The target was a RidA family protein from Alphaproteobacteria. Its binding site combined a helical patch carrying tryptophan and other nonpolar side chains with neighbouring loops containing small, hydrophobic and acidic residues. The binder was a nanobody, numbered here sequentially along its chain rather than by an antibody convention.

Target sequence: MSEAGRDRLRVTTGAPWEDLVAYRRAVRVGDQVFVAGTVAVDDAGQPFAPGDAGAQASRCLEIIAQALEKAGSHISHVVRTRLFVIDMSLETQRAVGQAHRKVFADFPPACSMIGVAALAGPDFIIEIEADAVIPPGA

Starting nanobody: QVQLVETGGGLVQAGGSLRLSCATSGFKVRYSISGWYRQAPGKERELVASIDLLGFTDYADSVKGRFTISRDNAKNTISLEMNSLKPDDTAVYYCNIEAAWKKGVSNWGQGTQVTVSS

Predicted complex (target, then binder):
């Protein structure tokens, strides 16, 4: 048994990049879960839906939901999202906002949408990170 | 369909140079961890050089300073420039690409023979 306050659950997908740069898909400390910044990749590990900000946002949230489940949490426990977008056009804001609303309408988190100069490659328009707090008795 | 084709192998005298190329299709090398491996007769396959999706490279001690790995995202190729070749570099050389964000998505070429004569 680890001593008080030192135990962490680290969720891995086994992806090679995790070990190479020393990160995990999510880290749980008590009732808090921190999900790593997530870009939209498909089942072959390639960019999902290049050029489609809304589809990429939905895919990011799907991957985040899977990571939360592995940490014993759920997408409805998310209290914070940060949406990093390459292009802050009105079309991007609307498409990303609609994807976010589709997931979070019944449990809206604190949310930031921020324009950034670049992500992991030119096929990614959005990266999302999320923090969750597991409610008591969950 | 992912395909990897190695070219550039052959017979060369010690001290000479070769350039290996790996043409890839069906997979973007930009989003991969890629490498060159080699296997000499009776030995296990070993990593020679790798390049990650940020462009950081790593080399086996035995080739450091003599070999250079590079990636061309536009041509979707991975190359290995081999200089100051030694007989101990004789092996079949394999290109490998691995999806950076997905476990178990890894592809290998059929290999190209490099033979270094003394």
């Amino acid at each position: 048994m680890s001593e008080a306050g030192r135990d962490r659950l680290r969720v891995t997908t086994g992806a090679p990049w995790e070990d190479l740069v020393a990160y995990r898909r999510a880290v749980r400390v008590g009732d808090q879960v921190f999900v790593a910044g997530t870009v939209a990749v498909d089942d072959a590990g390639q960019p999902f839906a290049p050029g489609d900000a809304g589809a990429q946002a939905s895919r990011c949230l799907e991957i985040i939901a899977q990571a939360l489940e592995k940490a014993g949490s759920h997408i409805s426990h998310v209290v914070r999202t940060r949406l990093f977008v390459i292009d802050m056009s009105l079309e991007t804001q609307r498409a990303v906002g609609q994807a976010h609303r589709k997931v979070f309408a019944d449990f809206p988190p604190a949310c930031s949408m921020i324009g950034v100069a670049a992500l992991a490659g030119p096929d990614f328009i959005i990266e999302i990170e999320a923090d969750a707090v597991i409610p008591p008795g969950a | 369909q992912v395909q990897l084709v190695e070219t550039g192998g052959g017979l060369v005298q010690a001290g000479g140079s070769l350039r290996l190329s790996c043409a890839t299709s069906g997979f973007k090398v930009r989003y991969s961890i890629s490498g060159w491996y080699r296997q000499a007769p009776g030995k296990e396959r070993e990593l020679v050089a790798s390049i990650d999706l940020l462009g950081f490279t790593d080399y086996a001690d035995s080739v450091k300073g003599r070999f250079t790995i590079s990636r061309d995202n536009a041509k979707n190729t991975i190359s290995l420039e081999m200089n100051s070749l030694k007989p101990d570099d004789t092996a079949v050389y394999y290109c490998n690409i691995e999806a950076a964000w997905k476990k178990g998505v890894s592809n290998w070429g059929q290999g190209t023979q490099v033979t270094v004569s003394s």

All structures and outcomes below were computed, and none was measured in the laboratory.

The first candidate made the substitution R30L in the nanobody's CDR1, where arginine only grazed target A120, G121 and P122. The modelled interaction was essentially unchanged, and the starting design remained the running best. Leucine rested against P122, but this small nonpolar contact apparently offered no net gain.

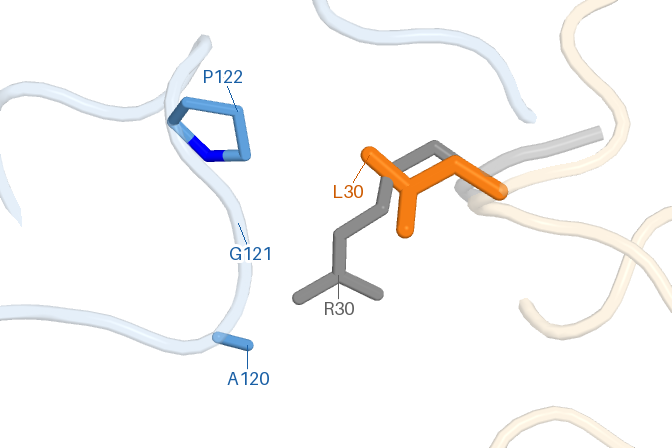
R30L beside target A120, G121 and P122, with the old side chain in gray, the new one in orange and target residues in blue. Only one of the repeated predictions is pictured each time, with dashes for its possible hydrogen bonds; only those that persist from model to model count as bonds in the text.

Next came Y31K, also in CDR1. The tyrosine lay against target P47, G121, D123 and F124, and hydrogen-bonded to both the side chain and backbone of D123. The predicted effect was strongly negative. No reliable bound arrangement emerged. Although lysine could in principle pair with an aspartate, it probably could not replace the ring's broad surface and well-placed hydroxyl.

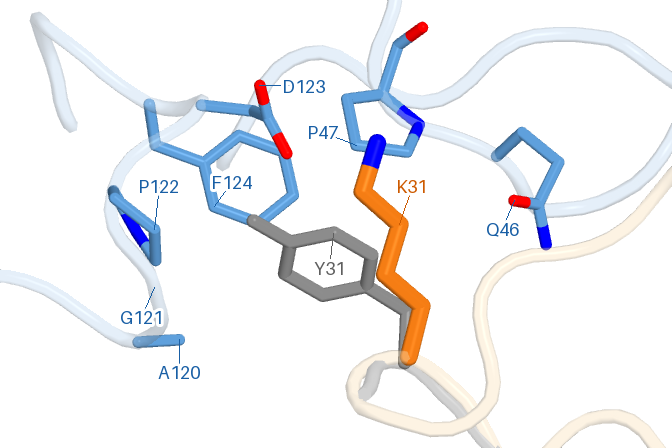
Y31K laid onto the earlier design's pose, with target residues including P47, G121, D123 and F124.

F56I changed a CDR2 residue that had no persistent contact with the target. The modelled interaction got stronger, and this candidate became the running best. Isoleucine made no lasting contact either. Elsewhere, nanobody K28 settled against target D123, while nanobody D52 left target W17. The benefit may have been indirect, and the contacts did not explain it.

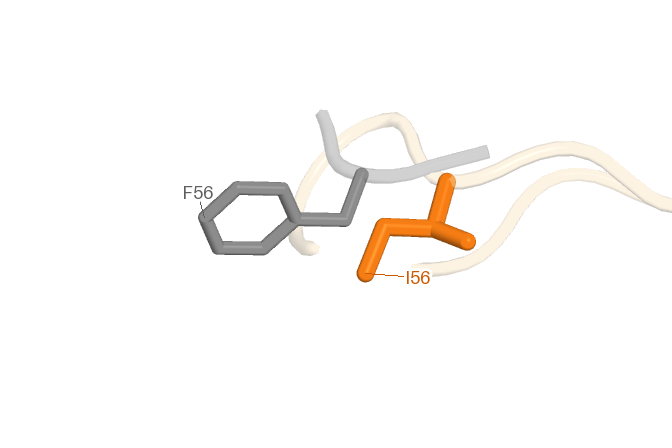
F56I, with no target residue close enough to be drawn.

In CDR3, W101Y replaced a tryptophan that touched target W17, V41, A120 and F124. The predicted effect was positive, so Y101 joined I56 in the running best. Tyrosine kept the contacts with W17, V41 and F124, though not with A120. Its smaller ring may have fitted more comfortably among these hydrophobic side chains.

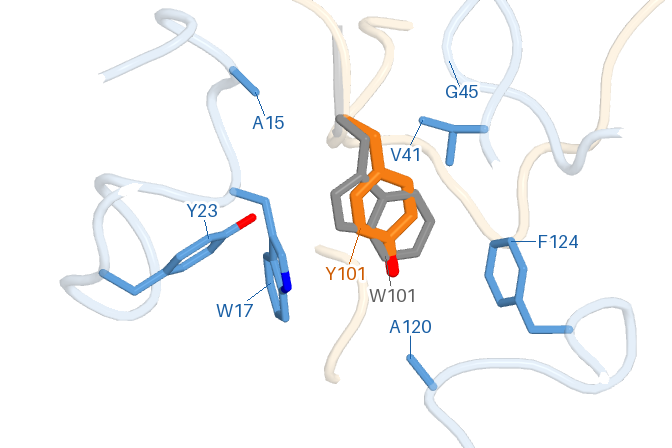
W101Y among target residues including W17, V41, A120 and F124.

The neighbouring substitution A100S altered an alanine whose backbone hydrogen-bonded to the backbone of target W17. The modelled interaction became much weaker. That bond disappeared, and serine merely brushed target A15, P16, A44 and G45. Nanobody L53 gained target L20, but I33, E98 and Y101 lost their contacts with target L20, P16 and F124, respectively. Even an added hydroxyl seemed enough to unsettle this close approach of the two backbones.

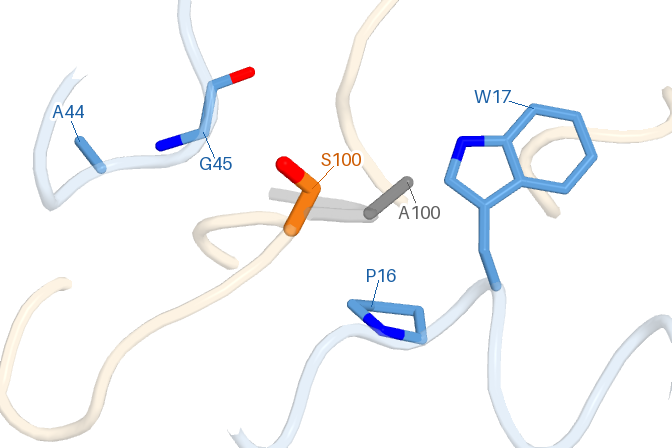
A100S near target P16, W17, A44 and G45.

The candidate I33R/L53Y/K103Y altered all three CDRs. Nanobody I33 had touched target P16 and L20, L53 had touched W17, and K103 had touched G14. The predicted effect was sharply negative, and the complex could not be modelled with confidence. Placing a charged arginine against a nonpolar patch was a plausible cause, but it could not be separated from the added tyrosines.

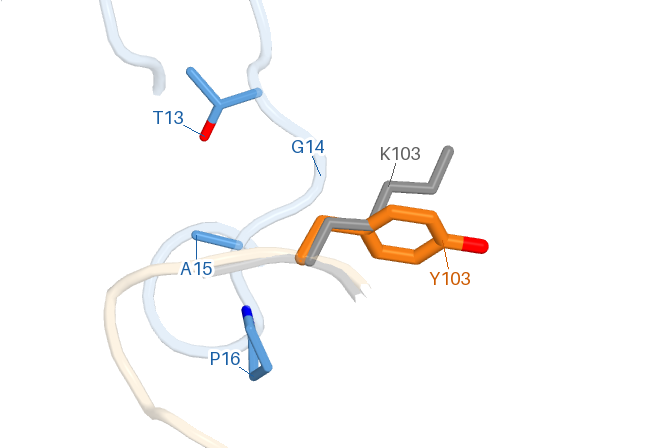
The K103Y substitution of this candidate, near target T13, G14, A15 and P16.

R30I/K103Y/V105Y replaced residues that by then rested against target P122, G14 and A44, respectively. This made the modelled interaction far weaker. Each new side chain kept its predecessor's partner. Nanobody Y101 gained target V39 and G45, and D52 took over from I33 at target L20. These contacts did not account for the decline, although the bulky CDR3 tyrosines may have suited their small partners poorly.

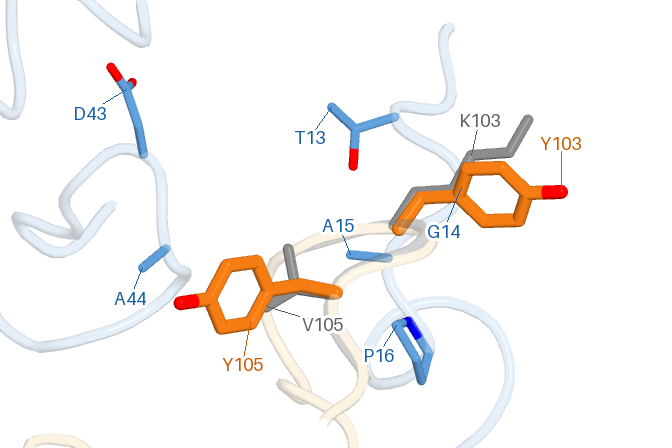
K103Y and V105Y beside target T13 to P16, D43 and A44.

In V29I/R30Y/K102V, the original valine had no regular target partner, the arginine touched target P122, and the lysine lay against target D43. The modelled interaction strengthened, and all three substitutions entered the running best. I29 still made no consistent contact, but Y30 covered G121 and P122, and V102 spanned D43, A44 and G45. Nanobody Y101 also reached target V39 and hydrogen-bonded to the backbone of A120, while D52 met L20. A flat ring and a compact valine may have matched these loops better than long charged chains, though no single substitution could be credited.

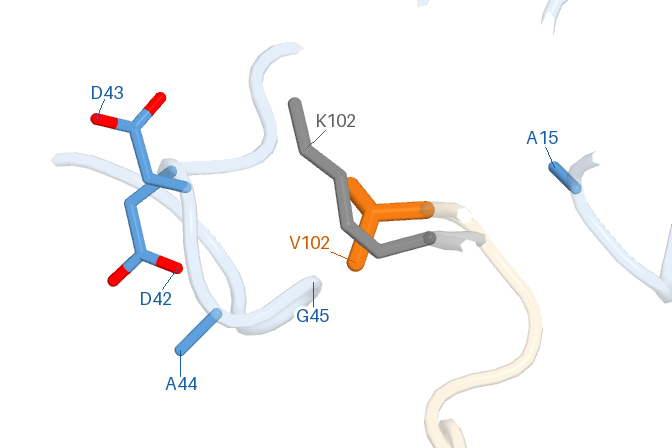
The K102V substitution of this candidate, beside target A15 and D42 to G45.

F27Q/A99F/A100I followed. Nanobody F27 had leaned on target Q46, A99 had skimmed P16, A44 and G45, and A100 had supplied the backbone bond to W17. A large negative effect was predicted. Q27 hydrogen-bonded to Q46, F99 made only glancing contacts, and I100 touched W17 while keeping the backbone bond. However, nanobody Y101 lost its bond to target A120, and V102 lost D43. Enlarging both alanines may have displaced the adjoining part of CDR3, although F27Q could also have contributed.

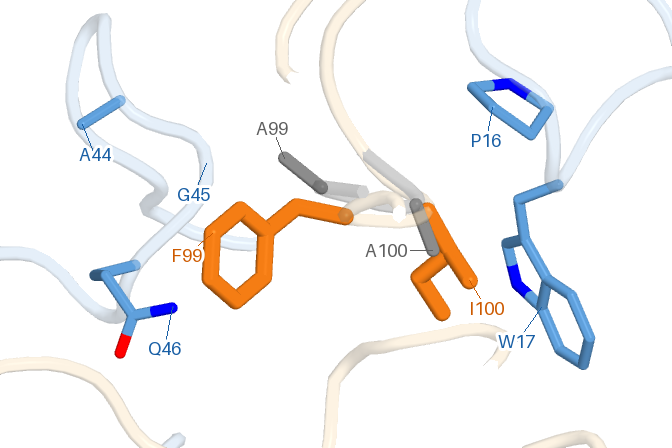
A100I and A99F near target P16, W17, A44, G45 and Q46.

Y31A removed the ring that contacted target P47, G121, D123 and F124, along with the hydrogen bonds to D123. The modelled interaction weakened. Alanine only just reached target G45. Nanobody K28 and Y30 picked up P47, and Y30 bonded to the D123 backbone, but K28 fitted less closely against D123 and Y101 lost its bond to A120. The neighbours seemed to compensate only partly. Together with Y31K, this suggested that the site depended on the tyrosine's shape and hydrogen bonding.

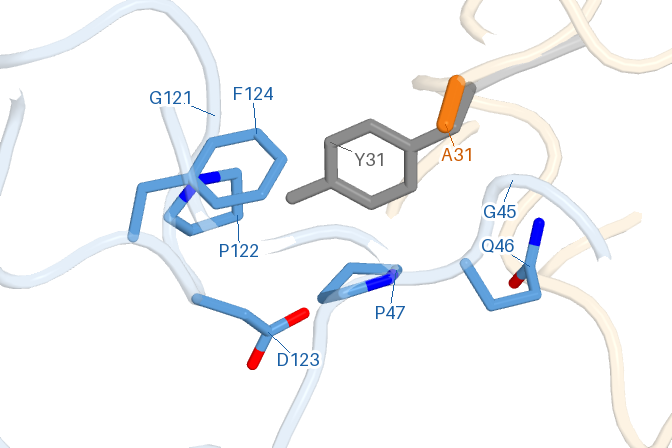
Y31A with target G45 to P47 and G121 to F124.

V102L lengthened the CDR3 side chain lying along target D43, A44 and G45. Its predicted effect was negative. Leucine touched the same residues, so the contacts gave no clear explanation. Valine, being shorter and branched nearer the backbone, may have suited this turn better.

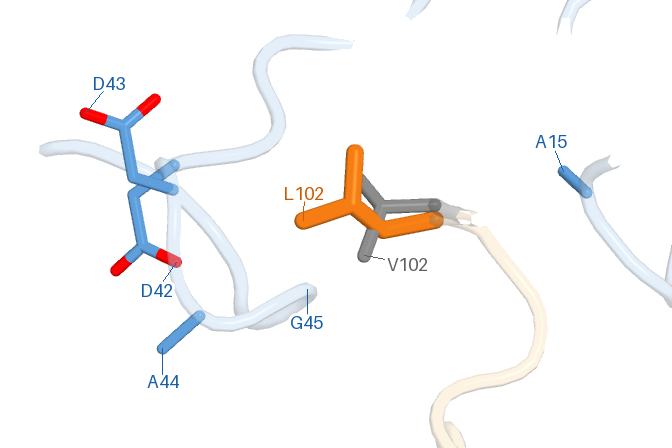
V102L beside target A15 and D42 to G45.

In CDR2, L53W replaced a leucine resting on target W17. The modelled interaction got weaker. Tryptophan reached L20 and V21 as well as W17, and nanobody A100 drew closer to W17, but nanobody L54 lost its contact there. The large ring may have covered more of the helix at the expense of its neighbour's fit.

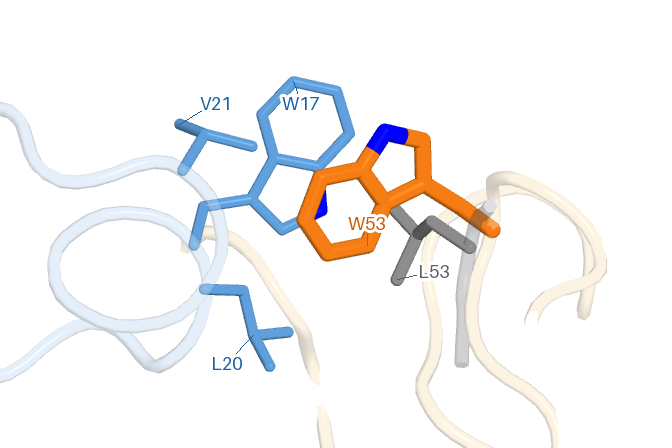
L53W against target W17, L20 and V21.

F27E/D52T/L54K changed residues that contacted target Q46, L20 and W17, respectively. The predicted effect was heavily negative, with no dependable placement of the nanobody. Two hydrophobic side chains had become charged, which could have made their burial costly, but the individual contributions were unresolved.

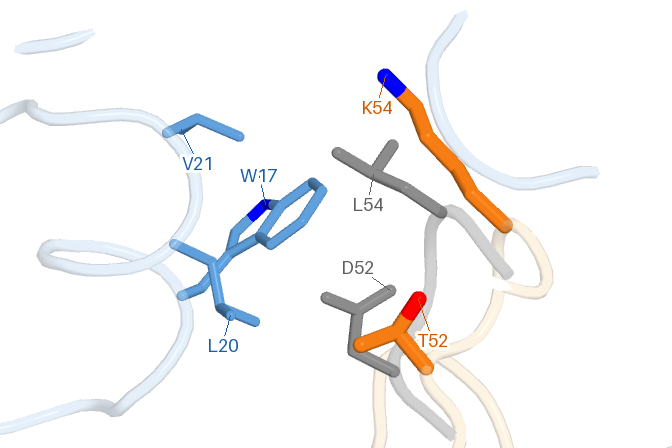
L54K and D52T laid onto the earlier design's pose, near target W17, L20 and V21.

A100V/Y101F/V102P rewrote the centre of CDR3. Nanobody A100 had bonded to the backbone of target W17, Y101 had touched W17, V39, V41 and F124 and bonded to A120, and V102 had lined D43 to G45. The modelled interaction was greatly weakened, and the bound geometry became uncertain. Extra bulk at position 100, loss of the tyrosine hydroxyl, or proline's constraint on the backbone could each have been responsible.

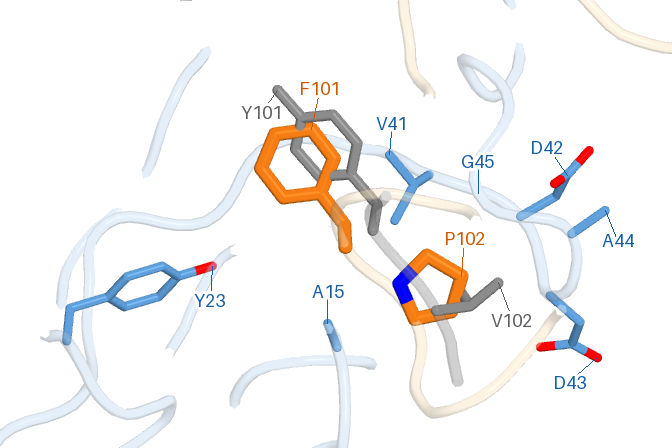
Y101F and V102P near target A15, Y23 and V41 to G45.

I33L exchanged the CDR1 isoleucine touching target P16 and L20 for its isomer. The predicted effect was about neutral, and the running best kept isoleucine. Leucine retained P16 but lost L20, suggesting that a similar nonpolar side chain could serve here without that contact.

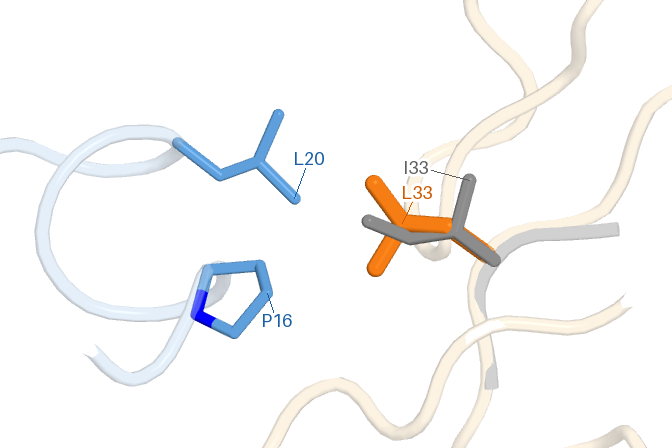
I33L beside target P16 and L20.

The best design overall therefore carried V29I/R30Y/F56I/W101Y/K102V. Its modelled interaction was far stronger than that of the starting nanobody, and its interface was predicted with confidence.

Final nanobody: QVQLVETGGGLVQAGGSLRLSCATSGFKIYYSISGWYRQAPGKERELVASIDLLGITDYADSVKGRFTISRDNAKNTISLEMNSLKPDDTAVYYCNIEAAYVKGVSNWGQGTQVTVSS

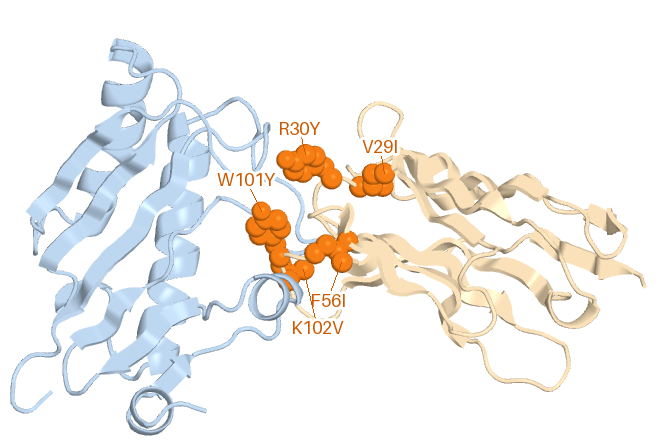
The whole final complex, with the target in pale blue, the nanobody in pale orange and side chains that differ from the start as orange spheres.

For this target, the predictions favored an interface built around two nanobody tyrosines: Y31 against target P47, D123 and F124, and Y101 among target W17, V39, V41 and F124. Beside them, alanine was preferred at position 100, where the backbone met W17, and valine over leucine at 102. Nanobody L53, L54 and an aliphatic residue at 33 supplied nonpolar cover for the target helix, while F27 and K28 engaged target Q46 and K28 formed a salt bridge with D123. Isoleucine was favored at 56 despite lacking direct contact, whereas I29 and Y30 were supported only in combination with V102.

The predictions argued against removing the ring at nanobody position 31 or enlarging the side chains at 53, 100 or 102. Less certainly, since these changes came only in groups, they also disfavored charges at 27, 33 and 54 and tyrosines at 103 and 105. Close-fitting side chains that preserved their neighbours' contacts and hydrogen bonds generally fared better in the models than those that simply added surface.